This site asks a binder to do several kinds of chemistry at once. The target, an N-acetyltransferase from Psychromonas, offers greasy side chains that want to be covered, arginines that want a negative partner, a pair of histidines, and glycine-rich loops whose exposed backbone can be met only by hydrogen bonds. A small binder has to satisfy all of these from one compact surface.

Everything said below about structure and binding comes from computation; none of it has been measured.

The target sequence: MLQLLKAKAYELKKLADFYAVCGYGGTFNSDDTVFYILQDNKLCAVVRIASEQGIPVLRGMQVLPHLRGQHIGKELLKYMMSKLSPNQLPCYCLPHSHLINFYGEAGFVIAEPSNTPEFLIKRKQSYLQQGLKIELMVKN

The starting binder, 72 residues: NKRAFSERAVEAYGFAALNMKQLREYGIRSLRELRALTPEELRRKLGLDDSYRVEVEYGYEPQVNVRIERRR

In silico complex, binder last:
Amino acid sequence: MLQLLKAKAYELKKLADFYAVCGYGGTFNSDDTVFYILQDNKLCAVVRIASEQGIPVLRGMQVLPHLRGQHIGKELLKYMMSKLSPNQLPCYCLPHSHLINFYGEAGFVIAEPSNTPEFLIKRKQSYLQQGLKIELMVKN
Amino acid sequence: NKRAFSERAVEAYGFAALNMKQLREYGIRSLRELRALTPEELRRKLGLDDSYRVEVEYGYEPQVNVRIERRR
């Protein structure tokens, strides 16, 4: 049984612990909107929308490895998209290139450089310099 | 002890995941260095016996992890 939830402030500690289990080093800021899934009352997936320089950015999508596929992650992404307010659009993400279709199904498209905040373009460049294959995508 | 943490995580969750920051503590300081290791060299560098298996994993965001599990 899946329960899709928006996090309250007192839940952020356990969600941060989950991030550490997944090997994700990101942290929560006060302006983050955080969503998660319980499967049979056990935490199995987390994602957040961060406000970075006033820009909404999808961060921290994490799903337990044995549940990874399109189902759990797709359900969480769909739930999050259904809960966005107008001021959380356009929303950006920087996924690994093999996930273009995963985010594409939620309405993300490759971002046009001329319409994209410079700090995100520089972030993509930094990832590419590290040897990662990263795309910059946006949902309007 | 990082190895003890990984073993406890495998018991609790069925896996452990180490990010690049944690891998530096084992002498793996870059993605290039990580990619140069075979799974067995990586397992040995992490101090894990052969009841464990390791693999390099790309997640949902720009992160790279080493996932550690018990062998089937």
């Amino acid at each position: 049984m899946l329960q899709l939830l928006k996090a309250k402030a007192y839940e952020l500690k356990k969600l941060a612990d989950f991030y550490a289990v997944c090997g994700y080093g990101g942290t929560f800021n006060s302006d983050d909107t955080v969503f998660y899934i319980l499967q049979d009352n056990k935490l199995c997936a987390v994602v957040r929308i961060a406000s970075e320089q006033g820009i909404p950015v999808l961060r921290g999508m994490q799903v337990l490895p044995h549940l990874r596929g399109q189902h759990i992650g797709k359900e969480l992404l769909k739930y999050m998209m259904s809960k966005l307010s107008p001021n959380q659009l356009p929303c950006y993400c920087l996924p690994h290139s093999h996930l273009i279709n995963f985010y594409g199904e939620a309405g993300f498209v490759i971002a046009e450089p001329s319409n994209t905040p410079e700090f995100l373009i520089k972030r993509k460049q930094s990832y590419l310099q590290q040897g990662l294959k990263i795309e910059l995508m946006v949902k309007n | 002890n990082k190895r003890a943490f990984s073993e406890r995580a495998v018991e609790a969750y069925g896996f452990a995941a180490l990010n690049m920051k944690q891998l530096r503590e084992y002498g793996i300081r870059s993605l290039r260095e990580l990619r140069a290791l075979t799974p067995e060299e990586l397992r040995r560098k992490l101090g894990l016996d052969d009841s464990y298996r390791v693999e390099v994993e790309y997640g949902y965001e720009p992160q790279v992890n080493v996932r550690i599990e018990r062998r089937r």

In the starting model, the binder's Tyr13, Phe15, Tyr60 and Pro62 cover greasy parts of the target, from Val21 and Leu64 to Phe102 and Ile134. The binder's Glu57 and Glu61 pair with the target's Arg68 and Arg59. Its Asn19 and Asn65 hydrogen-bond to the backbone of the target's Gly23, and its Arg35 to that of Gly131. Each step below mutates the best design so far, and a variant replaces that design only if it is predicted to bind better.

## Step 1: Glu61 to Pro, Arg67 to Tyr

Within the binding region of the binder, Glu61 to Pro together with Arg67 to Tyr is predicted to strongly disfavor binding to the target. The starting design stays the best so far. Glu61 sits in a loop, where it forms a salt bridge with the target's Arg59, hydrogen-bonds to the backbone of Gly60, and uses its own backbone to hydrogen-bond His96. Arg67, on a strand, lies against the target's Pro65. The model finds no dependable placement for the variant, so its new contacts cannot be read. A likely factor is that proline has no charge to offer Arg59, but the two mutations are not separated here.

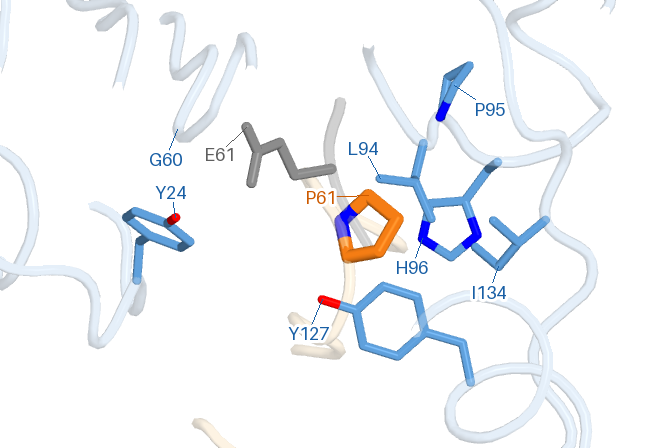
Close-up of Glu61 to Pro, with the old side chain in gray, the new one in orange, and target residues including Gly60, His96 and Tyr127 in blue. Throughout, dashed lines are the polar contacts of just the one model drawn; the discussion ignores those that don't recur across predictions.

## Step 2: Phe15 to Ile, Glu57 to Tyr

Next to the best design so far, the variant with Phe15 to Ile and Glu57 to Tyr is predicted to bind the target far worse, and it is set aside. Phe15, in a loop, covers the target's Val21, Leu64 and Pro65; Ile15 keeps only Pro65 and adds His66. Glu57, on a strand, holds a salt bridge with the target's Arg68, whereas Tyr57 merely lies against Arg68 and Pro65. Some contacts appear elsewhere, including a hydrogen bond from the binder's Gln63 to the backbone of Gly23, while Arg35 loses its bond to Gly131. The probable cost is a smaller greasy surface plus a lost charge pair, in proportions this step cannot tell.

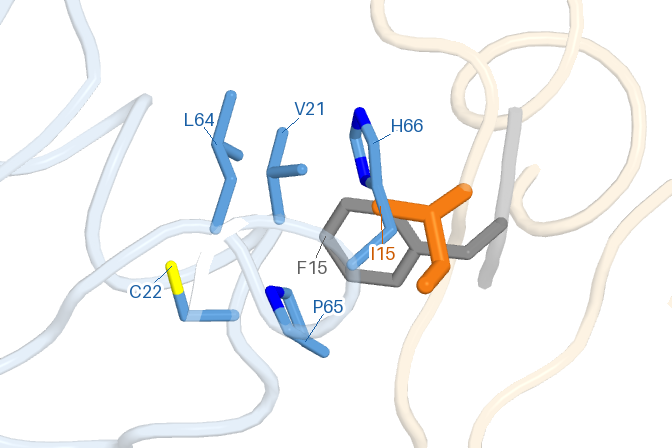
Close-up of Phe15 to Ile, with the target's Val21, Leu64, Pro65 and His66 among the residues drawn.

## Step 3: Ala17 to Pro, Arg35 to Leu

Incorporating Ala17 to Pro and Arg35 to Leu is expected to reduce affinity, so the best design is unchanged. Ala17, on a strand, rests on the target's Cys22, and Pro17 touches both Cys22 and Gly23. Arg35, on a helix, hydrogen-bonds to the backbone of the target's Gly131; Leu35 finds no lasting partner. Beyond the mutated positions, the binder's Asn19 loses its hydrogen bond to Gly23 and Tyr60 its contact with Arg68. Leucine cannot replace a side-chain hydrogen bond, which may be part of the problem, though the proline could matter as much.

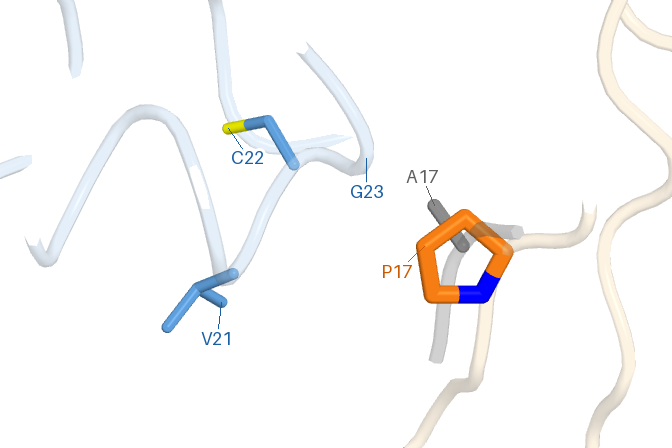
Close-up of Ala17 to Pro beside the target's Val21, Cys22 and Gly23.

## Step 4: Gly59 to Tyr

It is Gly59 to Tyr whose consequences for binding are reported here: in the model, binding worsens, and the mutation is not kept. Gly59 is a loop residue that only grazes the target's His96, His98 and Leu99. Tyr59 lies on Arg68 instead. Around it, the binder's Tyr58 gains a backbone hydrogen bond to His98, and Asn65 trades its bond to the backbone of Gly23 for one to Cys22. The binder's Arg67 also ends up near the target's Arg68, and two positive charges close together should repel, which may contribute to the loss.

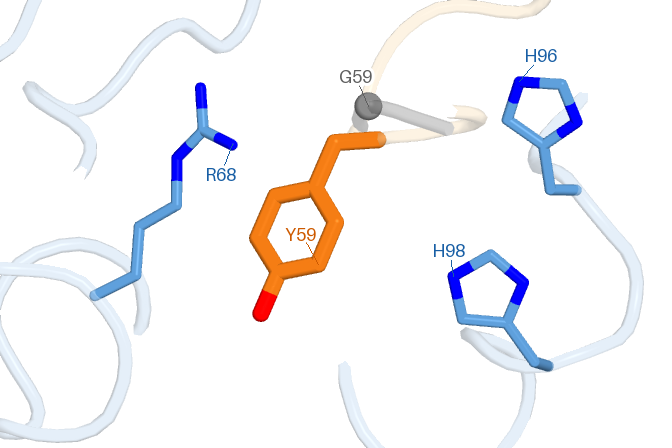
Close-up of Gly59 to Tyr, with the target's Arg68, His96 and His98.

## Step 5: Asn19 to Ser, Tyr60 to Leu

When Asn19 to Ser and Tyr60 to Leu are introduced into the best design so far, predicted binding to the target is weakened, so neither is carried forward. Asn19, in a loop, hydrogen-bonds to the backbone of the target's Gly23; Ser19 is left with only a glancing touch there. Tyr60, in another loop, reaches the target's Met61, Val63, Arg68, Leu99 and Phe102. Leu60 keeps Met61, Val63 and Leu99, and its backbone hydrogen-bonds Tyr103. Both new side chains are smaller than the old ones and cover less, a plausible reason for the decline, but the step does not show which matters more.

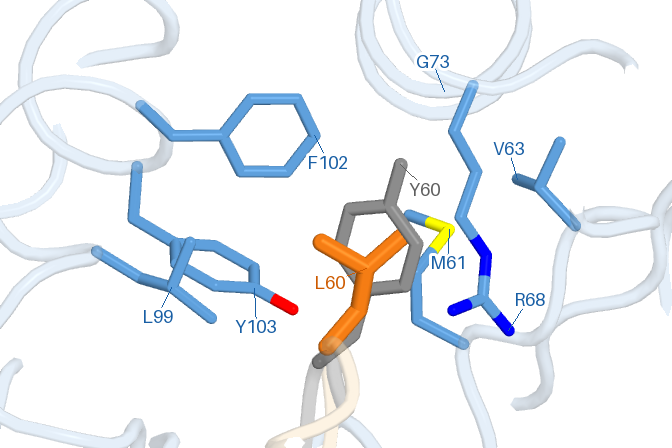
Close-up of Tyr60 to Leu among target residues including Met61, Val63, Leu99 and Phe102.

## Step 6: Glu61 to Arg, Arg67 to Glu

Within the binding region of the binder, Glu61 to Arg combined with Arg67 to Glu is predicted to disfavor binding to the target by a wide margin. The best design so far is still the starting one. Glu61 pairs with the target's Arg59, and Arg67 lies on Pro65, as before. The variant gets no trustworthy placement, so there are no new contacts to compare. On charge alone, an arginine at 61 would face the target's Arg59 with a like charge, a reasonable suspect. The reversal at 67 may also play a part.

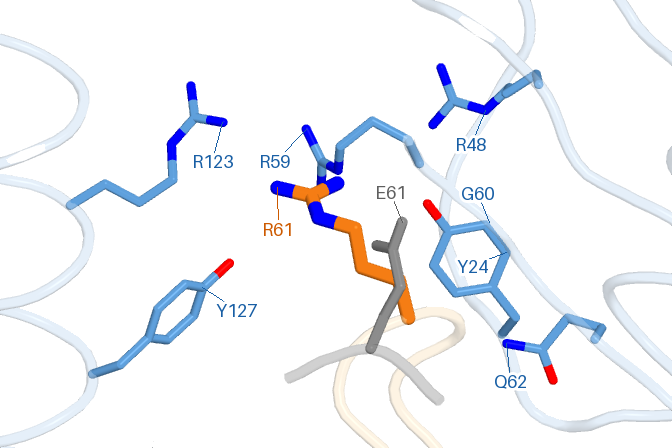
Close-up of Glu61 to Arg, the variant laid onto the earlier design's pose, with the target's Arg59, Gly60 and Tyr127 among the residues drawn.

## Step 7: Ala17 to Pro

Next to the best design so far, the Ala17 to Pro variant is predicted to bind the target worse, and alanine stays. This is the proline of step 3, now without the change at Arg35. Again Pro17 touches the target's Cys22 and Gly23 where Ala17 touches only Cys22, and again the binder's Asn19 loses its hydrogen bond to Gly23 and Tyr60 its contact with Arg68. Asn65 gains a bond to the backbone of Cys22. The proline is therefore enough by itself to lower the prediction, perhaps because the extra local contact does not repay the lost hydrogen bond.

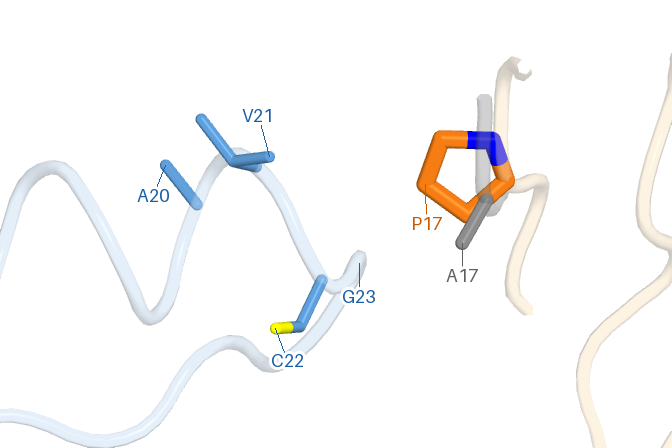
Close-up of Ala17 to Pro with the target's Val21, Cys22 and Gly23 among the residues drawn.

## Step 8: Tyr58 to Asp

Incorporating Tyr58 to Asp is expected to boost affinity, and this variant becomes the best design so far. Tyr58 is a loop residue lying on the target's His96 and Leu132. Asp58 keeps His96 and exchanges Leu132 for His98. Farther away, the binder's Phe5 now meets the target's Ala20 and Val21, and Ala9 also meets Val21, while Asn65 loses its bond to Gly23. A small acidic side chain is a sensible neighbor for two histidines, which are polar and can carry positive charge; that probably helps, as may the new greasy contacts.

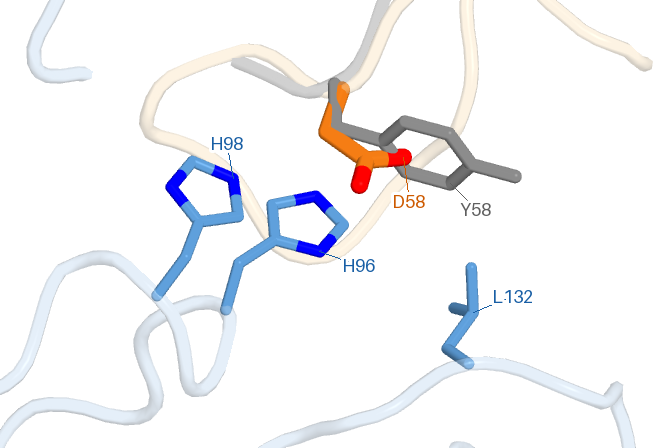
Close-up of Tyr58 to Asp, with the target's His96, His98 and Leu132.

## Step 9: Glu61 to Gln

It is Glu61 to Gln whose consequences for binding are reported here: binding is predicted to worsen, and the design with Asp58 remains the best. Glu61 now touches the target's Tyr24 as well as Arg59 and Gly60, with its salt bridge to Arg59 and its hydrogen bonds to Gly60 and His96 in place. Gln61 is nearly the same size and still lies on Arg59 and Gly60, with its backbone bonded to His96. It loses the contact with Tyr24, the side-chain bond to Gly60 and the salt bridge. Because glutamine is neutral, the missing charge is the likeliest cause.

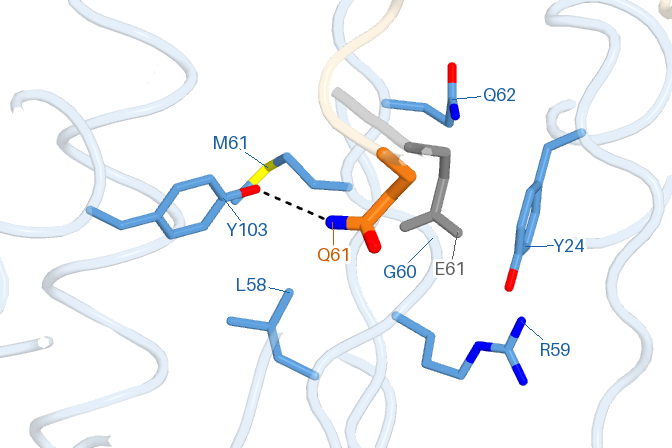
Close-up of Glu61 to Gln, with target residues including Tyr24, Arg59 and Gly60.

## Step 10: Tyr13 to Asn, Asp58 to Glu

When Tyr13 to Asn and Asp58 to Glu are introduced into the best design so far, predicted binding to the target is improved, and the pair is carried forward. Tyr13, on a helix, lies on the target's Phe18 and Val21; Asn13 keeps only Val21. Glu58 stays on His96 and gains a hydrogen bond to His98. The binder's Glu61 also hydrogen-bonds Tyr24, and Asn65 recovers its bond to Gly23, while the contacts of Phe5 and Ala9 disappear. The longer acid's bond to His98 offers a plausible reason, but the mutations arrive together and the credit cannot be divided.

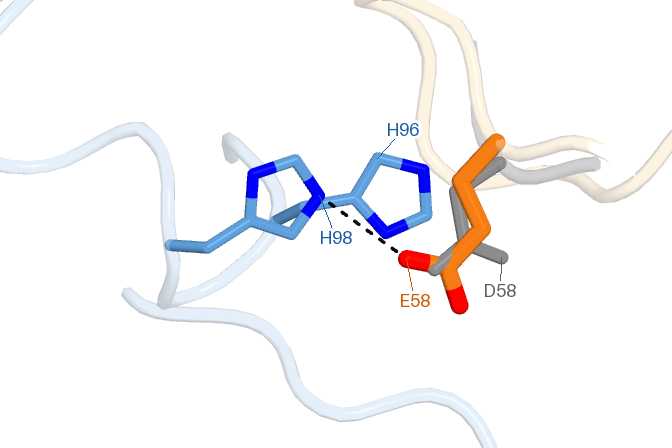
Close-up of Asp58 to Glu beside the target's His96 and His98.

## Step 11: Leu31 to Gln

Within the binding region of the binder, Leu31 to Gln is predicted to disfavor binding to the target, so leucine is retained. Leu31, on a helix, covers the target's Gly131 and Leu132. Gln31 touches only Leu132, and two hydrogen bonds vanish nearby: the binder's Arg35 to the backbone of Gly131, and Glu58 to His98. A polar side chain is a poorer match for the target's leucine, which probably accounts for some of the loss.

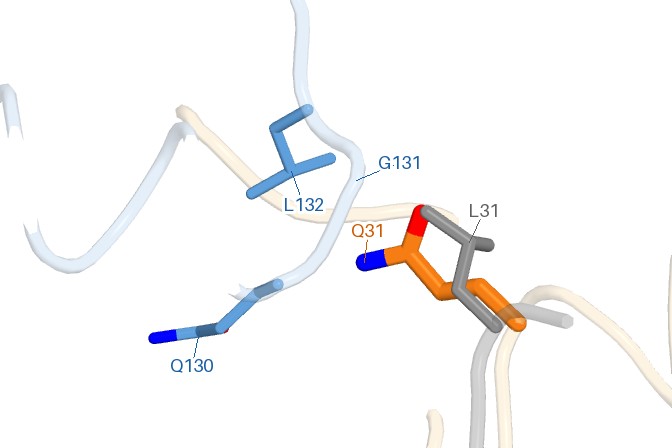
Close-up of Leu31 to Gln, with the target's Gln130, Gly131 and Leu132.

## Step 12: Tyr60 to Ser

Next to the best design so far, the Tyr60 to Ser variant is predicted to bind the target far worse, and it is dropped. Tyr60 now lies on the target's Met61, Val63 and Phe102. Ser60 holds only Met61, adding a hydrogen bond to its backbone. Elsewhere the binder's Glu61 regains a salt bridge with Arg59, yet Gln63 loses its bond to the backbone of Gly23. The small, polar serine leaves the greasy surface of Val63 and Phe102 uncovered, a likely reason for so large a drop.

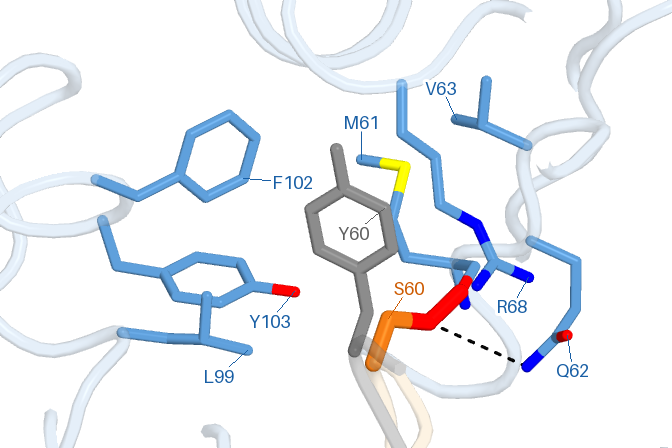
Close-up of Tyr60 to Ser, with target residues including Met61, Val63 and Phe102.

## Step 13: Tyr60 to His

Incorporating Tyr60 to His is expected to reduce affinity, leaving the best design as it was. His60 keeps the target's Met61 and Phe102, swaps Val63 for Leu99, and hydrogen-bonds Tyr103. The binder's Glu61 again forms a salt bridge with Arg59, but Glu58 loses its bond to His98 and Gln63 its bond to Gly23. At the position itself little seems missing, so the local contacts do not explain the result; the hydrogen bonds lost nearby may.

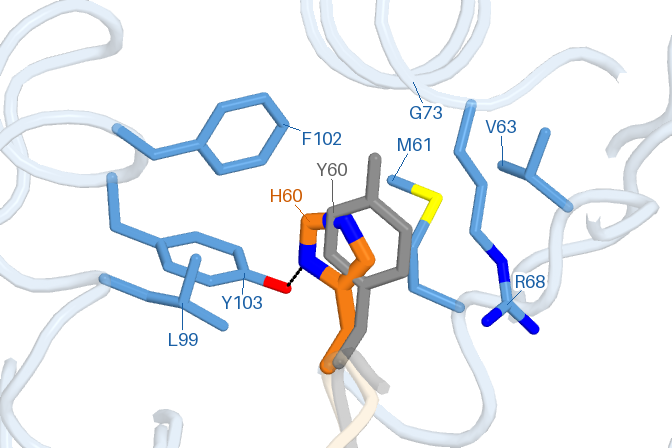
Close-up of Tyr60 to His, with the target's Met61, Leu99, Phe102 and Tyr103 among the residues drawn.

## Step 14: Asn65 to Met

It is Asn65 to Met whose consequences for binding are reported here: the model has binding worsen, and asparagine stays. Asn65, on a strand, hydrogen-bonds to the backbone of the target's Gly23. Met65 only brushes Cys22, and the binder's Gln63 loses its own bond to Gly23. Methionine's side chain cannot make the kind of hydrogen bond asparagine does, which probably explains much of the decline.

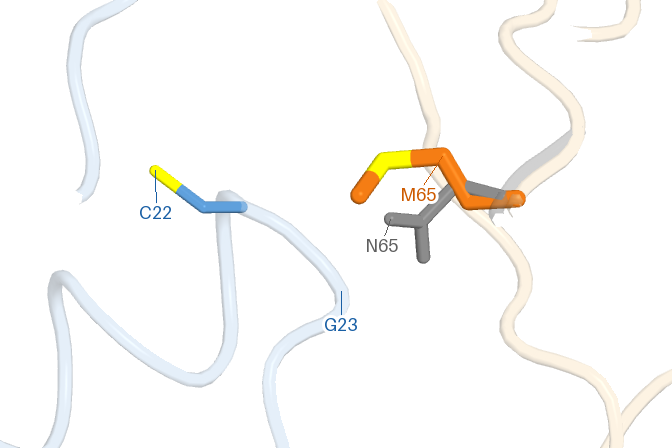
Close-up of Asn65 to Met, with the target's Cys22 and Gly23.

## Step 15: Asn13 to Met, Pro62 to Ala

When Asn13 to Met and Pro62 to Ala are introduced into the best design so far, predicted binding to the target is weakened, and both are discarded. Met13 hardly meets the target's Val21, which Asn13 covers. Pro62, in a loop, lies on Tyr127 and Ile134, and Ala62 still touches both. The binder's Tyr60 gains Leu99 and a backbone bond to Tyr103, and Glu61 gains a salt bridge with Arg59, but Glu61 loses contact with Gly60 and Gln63 its bond to Gly23. Alanine's smaller surface may contribute, though the contacts give no clear verdict on either mutation.

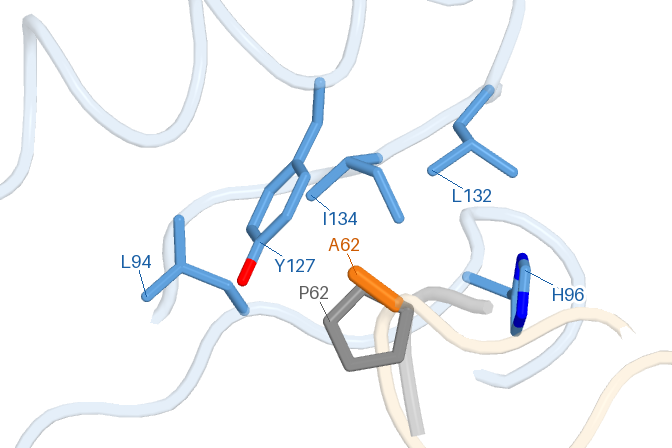
Close-up of Pro62 to Ala, with target residues including Tyr127, Leu132 and Ile134.

## Step 16: Gln63 to Arg, Val64 to Ala

Within the binding region of the binder, Gln63 to Arg with Val64 to Ala is predicted to strongly disfavor binding to the target, and the best design stands. Gln63, in a loop, hydrogen-bonds to the backbone of the target's Gly23 and, through its own backbone, to His96. Arg63 keeps only the His96 bond and comes close to the target's Arg59. Val64 barely reaches Leu132, and Ala64 has no lasting contact. Glu58, Glu61 and Asn65 of the binder also exchange or lose hydrogen bonds. Repulsion between the two arginines is a likely contributor, with the share of Val64 to Ala unknown.

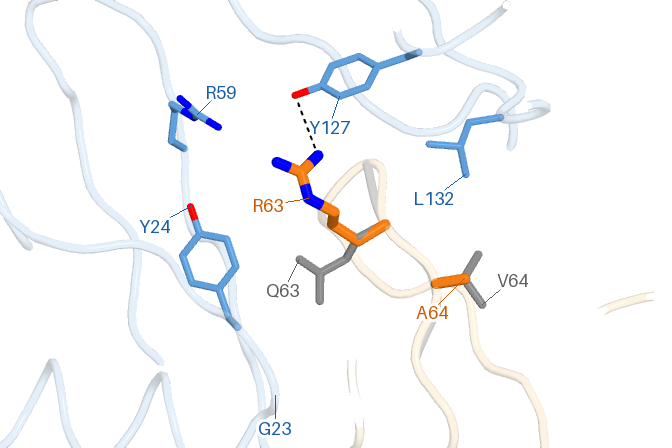
Close-up of Gln63 to Arg and Val64 to Ala, with the target's Gly23, Arg59 and Leu132 among the residues drawn.

## Step 17: Gln63 to Asn

Next to the best design so far, the Gln63 to Asn variant is predicted to bind the target worse, and glutamine is kept. Asn63 retains the backbone hydrogen bond to the target's His96 but loses the side-chain bond to the backbone of Gly23. The binder's Asn65 also shifts its bond from Gly23 to Cys22. Asparagine carries the same amide group on a shorter side chain, so reach may be what it lacks.

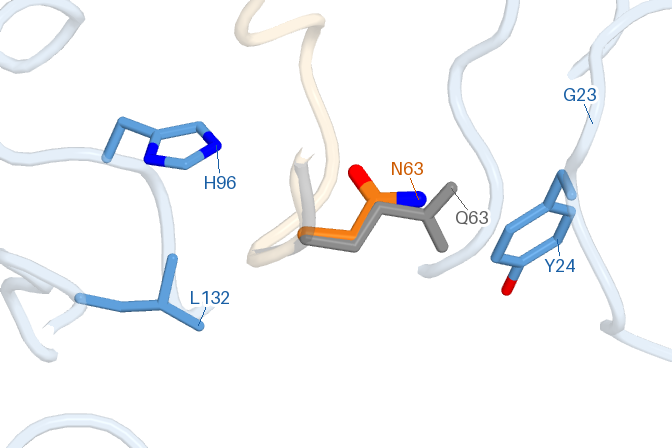
Close-up of Gln63 to Asn, with the target's Gly23, Tyr24, His96 and Leu132.

## The overall best design

The best design overall is the one from step 10. It differs from the start at two positions, Asn13 and Glu58, and is predicted to bind far better than the starting binder.

The best binder sequence: NKRAFSERAVEANGFAALNMKQLREYGIRSLRELRALTPEELRRKLGLDDSYRVEVEEGYEPQVNVRIERRR

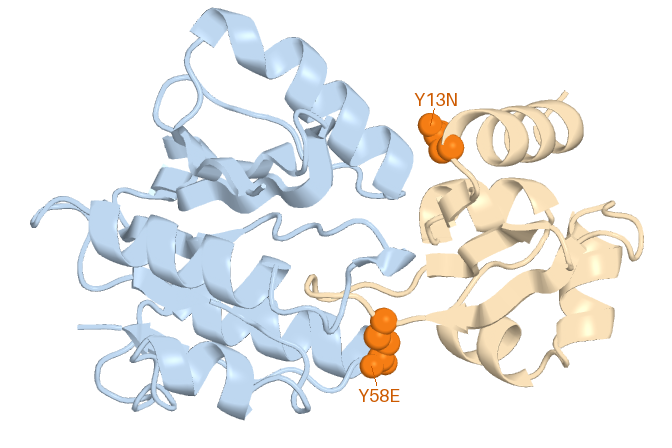
The whole final complex, with the target in pale blue, the binder in pale orange, and the side chains that differ from the start as orange spheres.

## What this target wants from a binder

The predictions favor an acidic side chain at binder position 58, facing the target's His96 and His98. Aspartate in place of tyrosine helps by itself; glutamate is favored further, but only alongside Asn13. At 61 they favor glutamate, close to the target's Arg59, Gly60 and Tyr24, since even neutral glutamine costs affinity in the model.

Position 60 wants tyrosine against Met61, Val63 and Phe102. Serine is predicted to be much worse and histidine worse, as is leucine, though leucine was tried only together with Asn19 to Ser. Leucine at 31 suits Leu132 better than glutamine does. Phe15 and Glu57 appear worth keeping together, but their separate worth is untested.

Around the target's Gly23, the predictions favor side chains that hydrogen-bond to its backbone: glutamine at 63 and asparagine at 65. Asn19 and Arg35 seem to play similar roles, at Gly23 and Gly131, but each was changed only in company. Position 13 is also unsettled, because asparagine and methionine there were both tested alongside other mutations.

What to avoid, on these predictions, is proline at 17, tyrosine at 59, and the loss of negative charge at 61. Arginine at 61 or 63, near the target's Arg59, also looks unwise, though each was tested with a second mutation. The broader lesson is that a new contact does not guarantee a gain: several variants add one and are still predicted to bind worse, often with a hydrogen bond lost nearby.